# Substitutions in a nanobody directed at an Enterococcus homing endonuclease domain

The target is a LAGLIDADG homing endonuclease domain-containing protein from Enterococcus.

Target sequence, possibly one domain of the protein: MGLKLSEQERKIATILSTGVVYTIIIDSSVDCQDPSKQNKLHKLGVWKYFNGKKNKGTLTSTLSKNELLDKLEFIFGKNMISLKKSNGSPFQGLPI

Starting nanobody, numbered sequentially along the chain: EVQLVESGGGLVQAGGSLRLSCVASGITVGFATLAWYRQPPGNERDWVATINPLSKDYADSVKGRFTVSRDNAKNTLYLQMNSLEPEDTATYYCWDSWNNIWGQGTLVTVSS

Modelled complex:
Amino acid sequence: MGLKLSEQERKIATILSTGVVYTIIIDSSVDCQDPSKQNKLHKLGVWKYFNGKKNKGTLTSTLSKNELLDKLEFIFGKNMISLKKSNGSPFQGLPI
Amino acid sequence: EVQLVESGGGLVQAGGSLRLSCVASGITVGFATLAWYRQPPGNERDWVATINPLSKDYADSVKGRFTVSRDNAKNTLYLQMNSLEPEDTATYYCWDSWNNIWGQGTLVTVSS
């Protein structure tokens, strides 16, 4: 590896290569700009984006759907989360 | 400590072009997940574009007009904005997804 990779960079690369892509919608009544909630969100994986107008974002995470839902509901409240796996494997192009 | 500093904003006529820069320190841009957001006057921040090692993604409102890119040697993120419209008037921010760090923003004003 010719580049110096920090522990953070290695962790991000692992999540992007092995994780599952999720679409997450958080109920519109939730204030997603609350700093304590924001800090907990960023520990869940690598966010591609979060659309503040729709409380919707795309996250790549190594957590299973059930684990991710549990963590999101702990942050935002039960029944505040719509969570869906997006496309399949992050290993696009691997021979099977 | 991660820091992001935007520049390149200014006044431009509709139909014109502008390139924004976001210089990063404390992270390596080539391995980061970085995004551009914009905040129109009196409105909330809205997502514009994201780049990571695997992909570039754009909001529907800017597809075909804006291009996100990076220069790893300068550790800099760019937003090339073409065919600008008055609705693109906003303060533009760069964002580091992993660290949840925002820049201070750069104002773009598009006149008719």

All structures and binding outcomes here come from computation, and none has been measured.

Design 1. The starting nanobody is the initial reference, and the substitution is tryptophan 98 to threonine in CDR3. Trp98 lies against the target's helical Gln8, Lys11, Ile12 and Ile15, along with Gly45 and Val46. The change is predicted to destabilize the complex. No reliable binding pose emerges, probably because threonine is too small to cover the largely nonpolar surface that the indole ring spans.

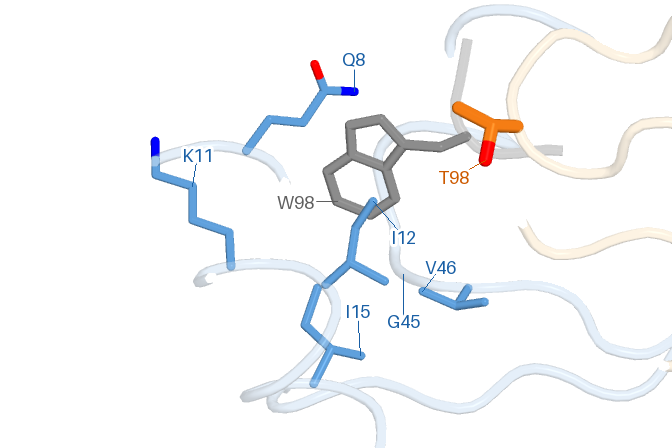
Tryptophan 98 to threonine near target Gln8, Lys11, Ile12, Ile15, Gly45 and Val46, with the old side chain gray, the new one orange and target residues blue. Here and below, any dashes link polar atoms that lie close in one sampled model; some don't hold up in repeat predictions, and the text doesn't count them.

Design 2. In CDR2, leucine 54 to valine alters a side chain that rests on the target's Leu16. The prediction is a less stable complex, with no dependable placement of the nanobody. Valine is also hydrophobic, but it is shorter and branches closer to the backbone, so it may fail to reach Leu16.

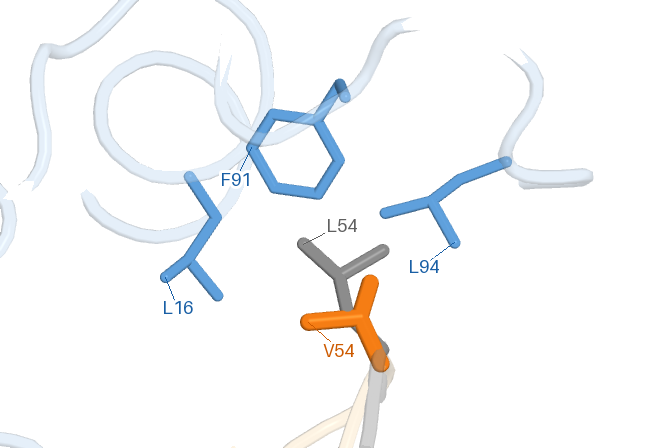
Leucine 54 to valine, with target Leu16, Phe91 and Leu94.

Design 3. Aspartate 57 to threonine replaces a CDR2 residue that packs against the target's Lys48 and forms a salt bridge with it. This is predicted to destabilize the complex, and the binding arrangement becomes uncertain. Threonine's short, branched side chain may be unable to place a polar group where Lys48 can use it.

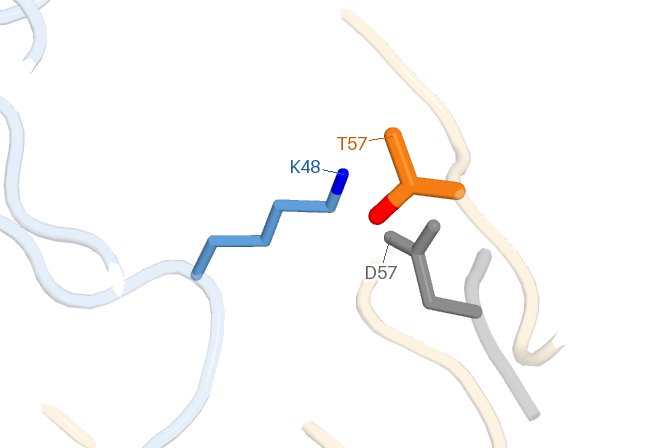
Aspartate 57 to threonine beside target Lys48.

Design 4. Threonine 33 to tryptophan in CDR1 comes with tryptophan 95 to asparagine and tryptophan 98 to serine in CDR3. Thr33 sits on the target's Val46, Trp95 grazes the strand from Trp47 to Tyr49, and Trp98 covers the patch around Ile12. Together they are predicted to destabilize the complex, leaving no credible pose. Losing Trp98 could suffice, given design 1, but the other substitutions may contribute.

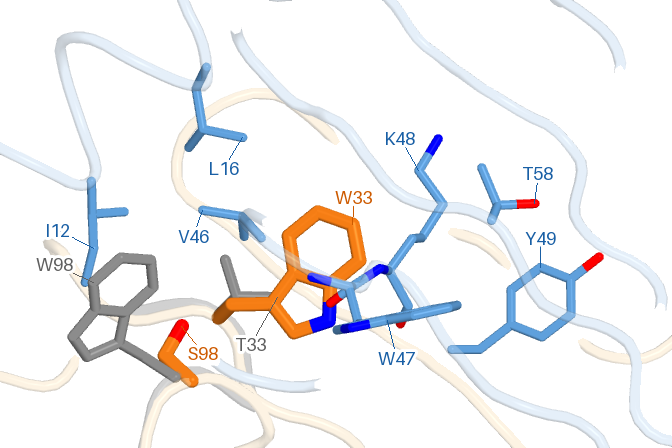
Tryptophan 98 to serine and threonine 33 to tryptophan, overlaid on the reference pose near target Ile12, Leu16, Val46 to Tyr49 and Thr58.

Design 5. Aspartate 57 to lysine reverses the charge of the residue paired with the target's Lys48. Predicted stability falls, and the nanobody finds no clear position. A long, positive side chain beside another lysine plausibly trades attraction for repulsion.

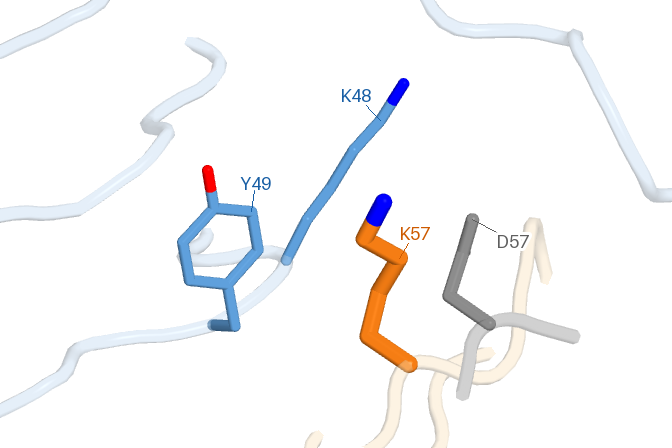
Aspartate 57 to lysine, with target Lys48 and Tyr49.

Design 6. This design combines phenylalanine 31 to proline, aspartate 57 to proline and serine 97 to asparagine. Phe31 in CDR1 touches the target's Leu5 and Glu9, Asp57 pairs with Lys48, and Ser97 in CDR3 hydrogen-bonds to the backbone of the target's Trp47. The combination is predicted to destabilize the complex. Its pose is unresolved; the prolines may distort their loops, and asparagine may fit poorly in serine's place.

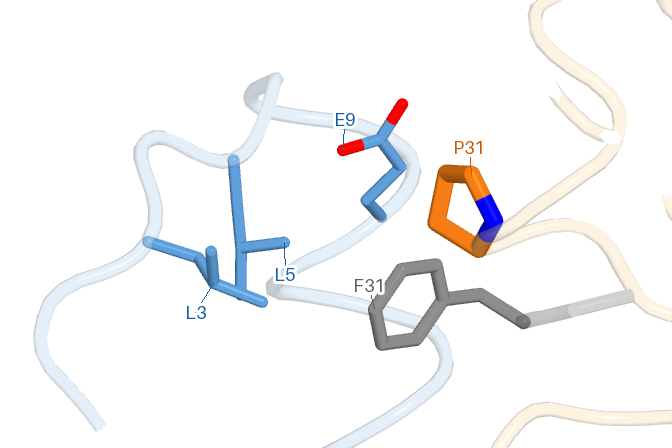
Phenylalanine 31 to proline near target Leu3, Leu5 and Glu9.

Design 7. The substitutions are phenylalanine 31 to tryptophan, threonine 50 to lysine and aspartate 57 to tyrosine. Phe31 contacts the target's Leu5 and Glu9, while Thr50 in CDR2 packs on Lys48, Asp57's partner, and hydrogen-bonds to its backbone. A destabilized complex is predicted, without a trustworthy pose. Every new side chain is larger, and Lys50 brings positive charge near Lys48, so crowding and repulsion are both possible.

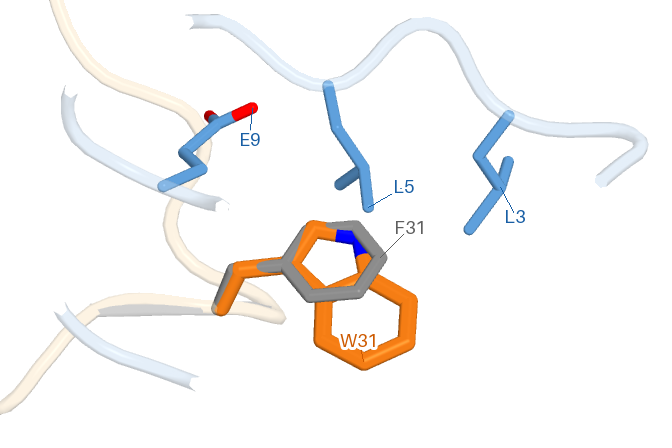
Phenylalanine 31 to tryptophan, overlaid on the reference pose near target Leu3, Leu5 and Glu9.

Design 8. Aspartate 57 to tyrosine is joined by serine 97 to asparagine and asparagine 99 to leucine. Asp57 and Ser97 engage the target's Lys48 and Trp47, respectively, whereas Asn99 in CDR3 only brushes Gln8. These changes are predicted to destabilize the complex. No convincing pose appears, perhaps because polar links to the target strand are disturbed, and the starting nanobody remains the reference.

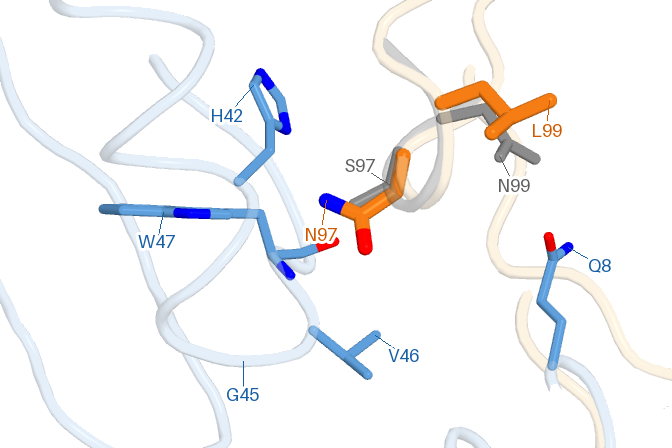
Serine 97 to asparagine and asparagine 99 to leucine, overlaid on the reference pose near target Gln8, His42 and Gly45 to Trp47.

Design 9. Phenylalanine 31 to glycine removes the ring lying against the target's Leu5 and Glu9. This is predicted to stabilize the complex, and the design becomes the reference. Gly31 scarcely touches Glu9 and Ile12, and the nanobody's Thr28 loses its hydrogen bonds to Glu9. The contacts do not explain the gain, though less bulk or greater backbone freedom might let CDR1 settle more comfortably.

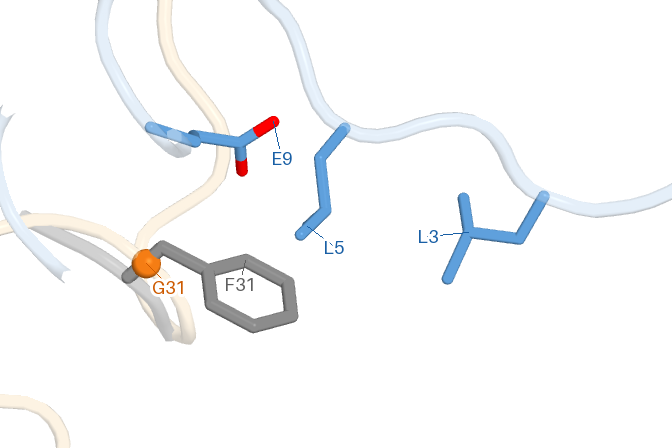
Phenylalanine 31 to glycine near target Leu3, Leu5 and Glu9.

Design 10. Serine 55 to threonine accompanies aspartate 57 to glutamate and serine 97 to isoleucine. Ser55 in CDR2 lightly touches the target's tail, Leu94 to Ile96, while Asp57 and Ser97 hold Lys48 and Trp47. The set is predicted to destabilize the complex greatly, and no pose can be trusted. Glutamate keeps the charge but changes the reach, and isoleucine lacks serine's hydrogen-bonding hydroxyl; either could matter.

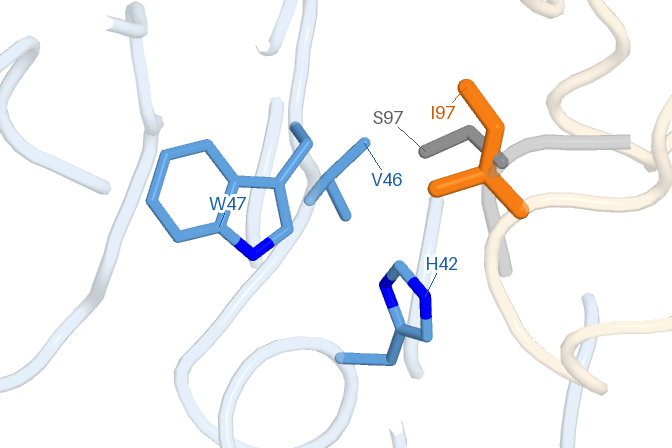
Serine 97 to isoleucine, with target His42, Val46 and Trp47.

Design 11. Here the substitutions are glycine 31 to aspartate, asparagine 52 to lysine and serine 55 to glycine. Asn52 in CDR2 rests on the target's Leu16, while Gly31 skims Glu9 and Ile12 and Ser55 skims the tail. The predicted destabilization is large, with no settled pose. Asp31 may repel the target's Glu9, and Lys52 may put a charge against a hydrophobic surface, but their effects cannot be separated.

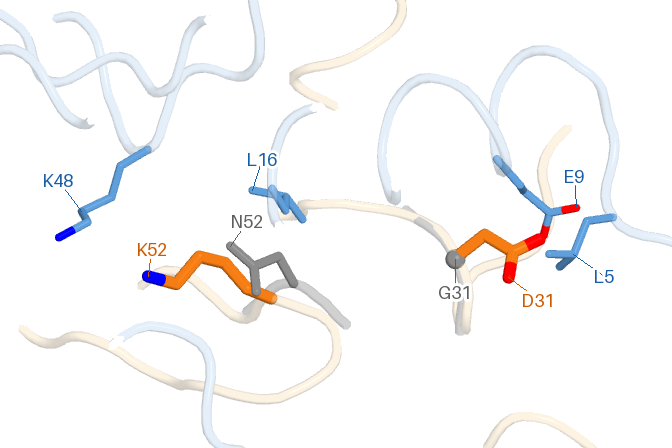
Glycine 31 to aspartate and asparagine 52 to lysine, overlaid on the reference pose near target Leu5, Glu9, Leu16 and Lys48.

Design 12. Threonine 28 to arginine changes a CDR1 residue that now hardly contacts the target's Glu9. The substitution is predicted to stabilize the complex and is carried forward with Gly31 as the reference. Arg28 forms a salt bridge with Glu9 and packs against Leu5, and the nanobody's Trp95 gains contact with Tyr49. Arginine's length and positive charge probably suit this acidic spot on the helix.

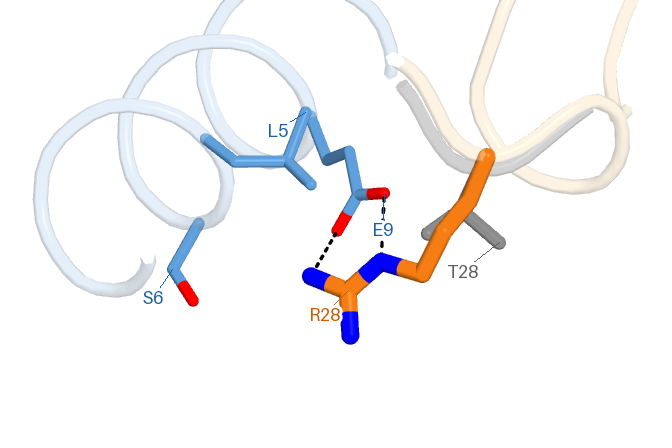
Threonine 28 to arginine, with target Leu5, Ser6 and Glu9.

Design 13. This design makes threonine 50 to glutamine, serine 55 to isoleucine and asparagine 100 to valine. Thr50 hydrogen-bonds to the target's Lys48 backbone, Ser55 grazes the tail, and Asn100 in CDR3 packs and hydrogen-bonds with His42. Predicted stability drops sharply, and the binding mode is left undefined. Valine's side chain cannot hydrogen-bond and glutamine may overreach, although no single cause is isolated.

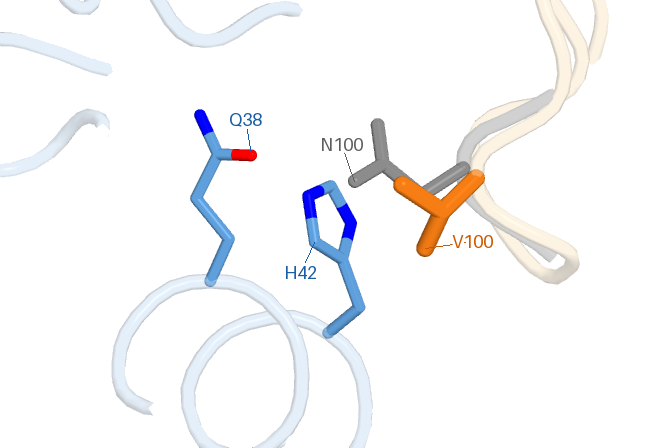
Asparagine 100 to valine, overlaid on the reference pose near target Gln38 and His42.

Design 14. Alanine 35 to proline affects a residue at the end of CDR1 that only just reaches the target's Lys48. It is predicted to destabilize the complex strongly. Pro35 makes the same faint contact, but the pose shifts: Asp57 loses its salt bridge to Lys48, Arg28 leaves Leu5, and Trp95 leaves His42. Proline lacks a backbone NH and may distort the nanobody strand that supports the binding face.

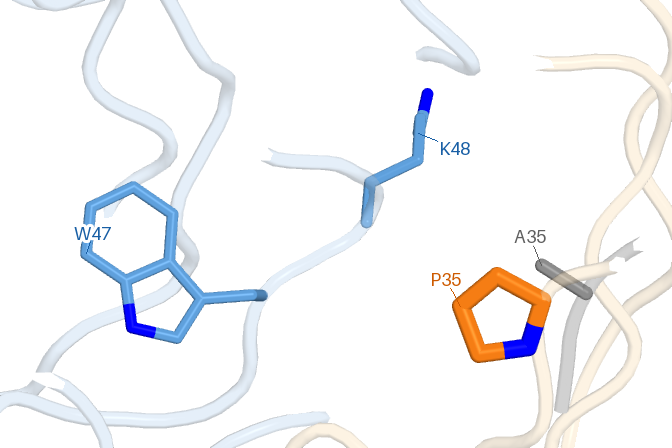
Alanine 35 to proline near target Trp47 and Lys48.

Design 15. Arginine 28 to threonine and glycine 31 to phenylalanine restore the starting residues, alongside serine 97 to isoleucine. Arg28 engages the target's Leu5 and Glu9, Gly31 makes little contact, and Ser97 hydrogen-bonds with His42 and the Trp47 backbone. The complex is predicted to be far less stable, with no reliable pose. The reversions undo earlier gains, but Ile97 is the only difference from the starting nanobody, which does have a pose. That suggests Ser97's small size or hydroxyl matters.

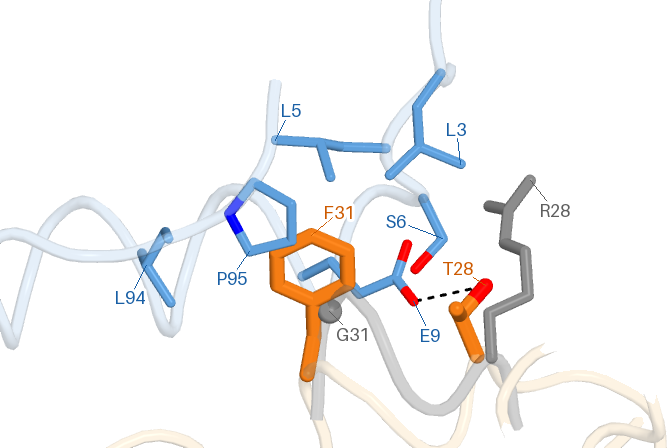
Glycine 31 to phenylalanine and arginine 28 to threonine, with target Leu3, Leu5, Ser6, Glu9, Leu94 and Pro95.

Design 16. Glycine 31 to serine adds a small side chain where the nanobody lightly meets the target's Glu9 and Ile12. Predicted stability is essentially unchanged, so the reference keeps glycine. Ser31 packs against Glu9, and Asp57 gains contact with the target's Gly93. A small residue seems to be tolerated here, and the added contacts bring no evident benefit.

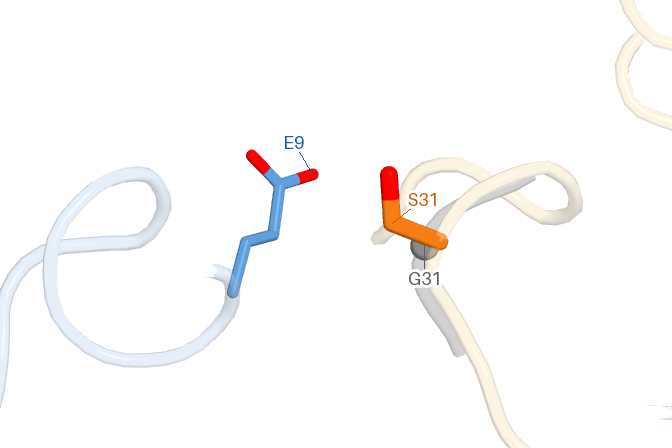
Glycine 31 to serine beside target Glu9.

Design 17. Arginine 28 to threonine is combined with lysine 56 to leucine and aspartate 57 to asparagine. Arg28 touches the target's Leu5 and forms a salt bridge with Glu9, Lys56 in CDR2 makes a backbone hydrogen bond with Leu94, and Asp57 pairs with Lys48. Together they are predicted to stabilize the complex, and all enter the reference. The pose shifts, leaving Thr28 barely on Glu9 and Leu56 without a steady partner. Asn57 hydrogen-bonds to the Lys48 backbone and packs on Tyr49, while Thr50 loses its bond to that backbone. Framework residues Glu44 and Arg45 now reach the target's Gln33, although Glu44 leaves Lys53 and approaches the like-charged Asp31. The new arrangement may account for the gain, which cannot be assigned to one substitution, and it evidently needs neither of the former salt bridges.

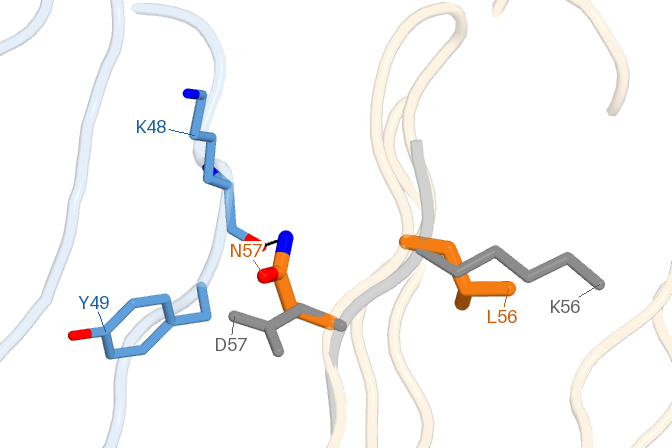
Aspartate 57 to asparagine and lysine 56 to leucine near target Lys48 and Tyr49, with the previous nanobody overlaid on the new pose.

Design 18. Asparagine 52 to valine replaces a residue that now packs on the target's Val46 and hydrogen-bonds to the Trp47 backbone. This is predicted to destabilize the complex severely. Val52 packs on Leu16 instead, while Leu54 loses that contact and Asn100 loses its bond to the target's Asn39 backbone. Thr33 gains contact with Ile12, and Trp98 leaves Gly45 but hydrogen-bonds to His42. These additions apparently cannot replace the amide's anchor on the strand.

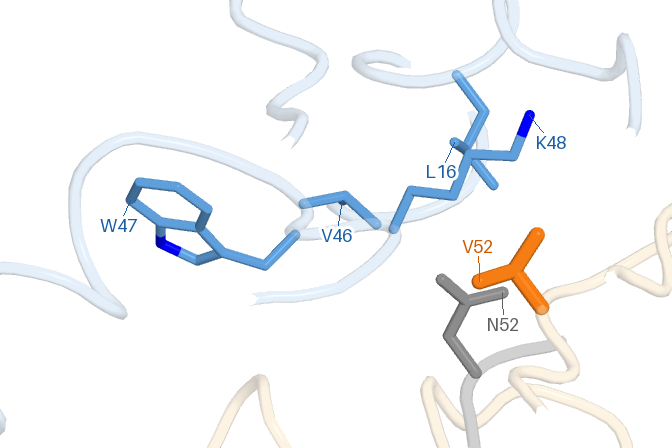
Asparagine 52 to valine, with target Leu16, Val46, Trp47 and Lys48.

The best design overall is design 17, which differs from the start by Gly31, Leu56 and Asn57. It is predicted to form a much more stable complex, and its interface is modelled with confidence.

Final sequence: EVQLVESGGGLVQAGGSLRLSCVASGITVGGATLAWYRQPPGNERDWVATINPLSLNYADSVKGRFTVSRDNAKNTLYLQMNSLEPEDTATYYCWDSWNNIWGQGTLVTVSS

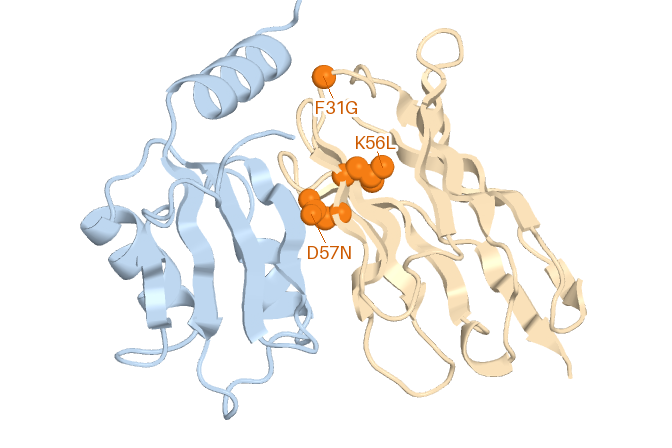
The final complex, with the target pale blue, the nanobody pale orange and side chains that differ from the start as orange spheres.

For this target, the predictions favor hydrophobic cover on the helix and compact polar residues along the strand. On the nanobody, they favor a large aromatic at 98 over the target's Ile12 and Ile15, and leucine at 54 against Leu16, next to Pro53. Facing the strand from Val46 to Tyr49, they favor asparagine at 52, serine at 97, and asparagine or aspartate at 57, depending on the pose. Position 31 does best with glycine or serine. Arginine at 28 helps in the earlier pose but is dispensable in the final one.

The final model also uses the nanobody's Thr50 against Lys48 and Tyr49, and Asn100 against Asn39 and His42. In the framework, Tyr37 bonds to the target's Gln38 and Phe50, Asp46 pairs with Lys53, and Trp47 lies on Tyr49 to Asn51. None of these is tested alone. The predictions argue against shrinking residues 98 or 54, valine at 52, isoleucine at 97, threonine or lysine at 57, and proline at 35.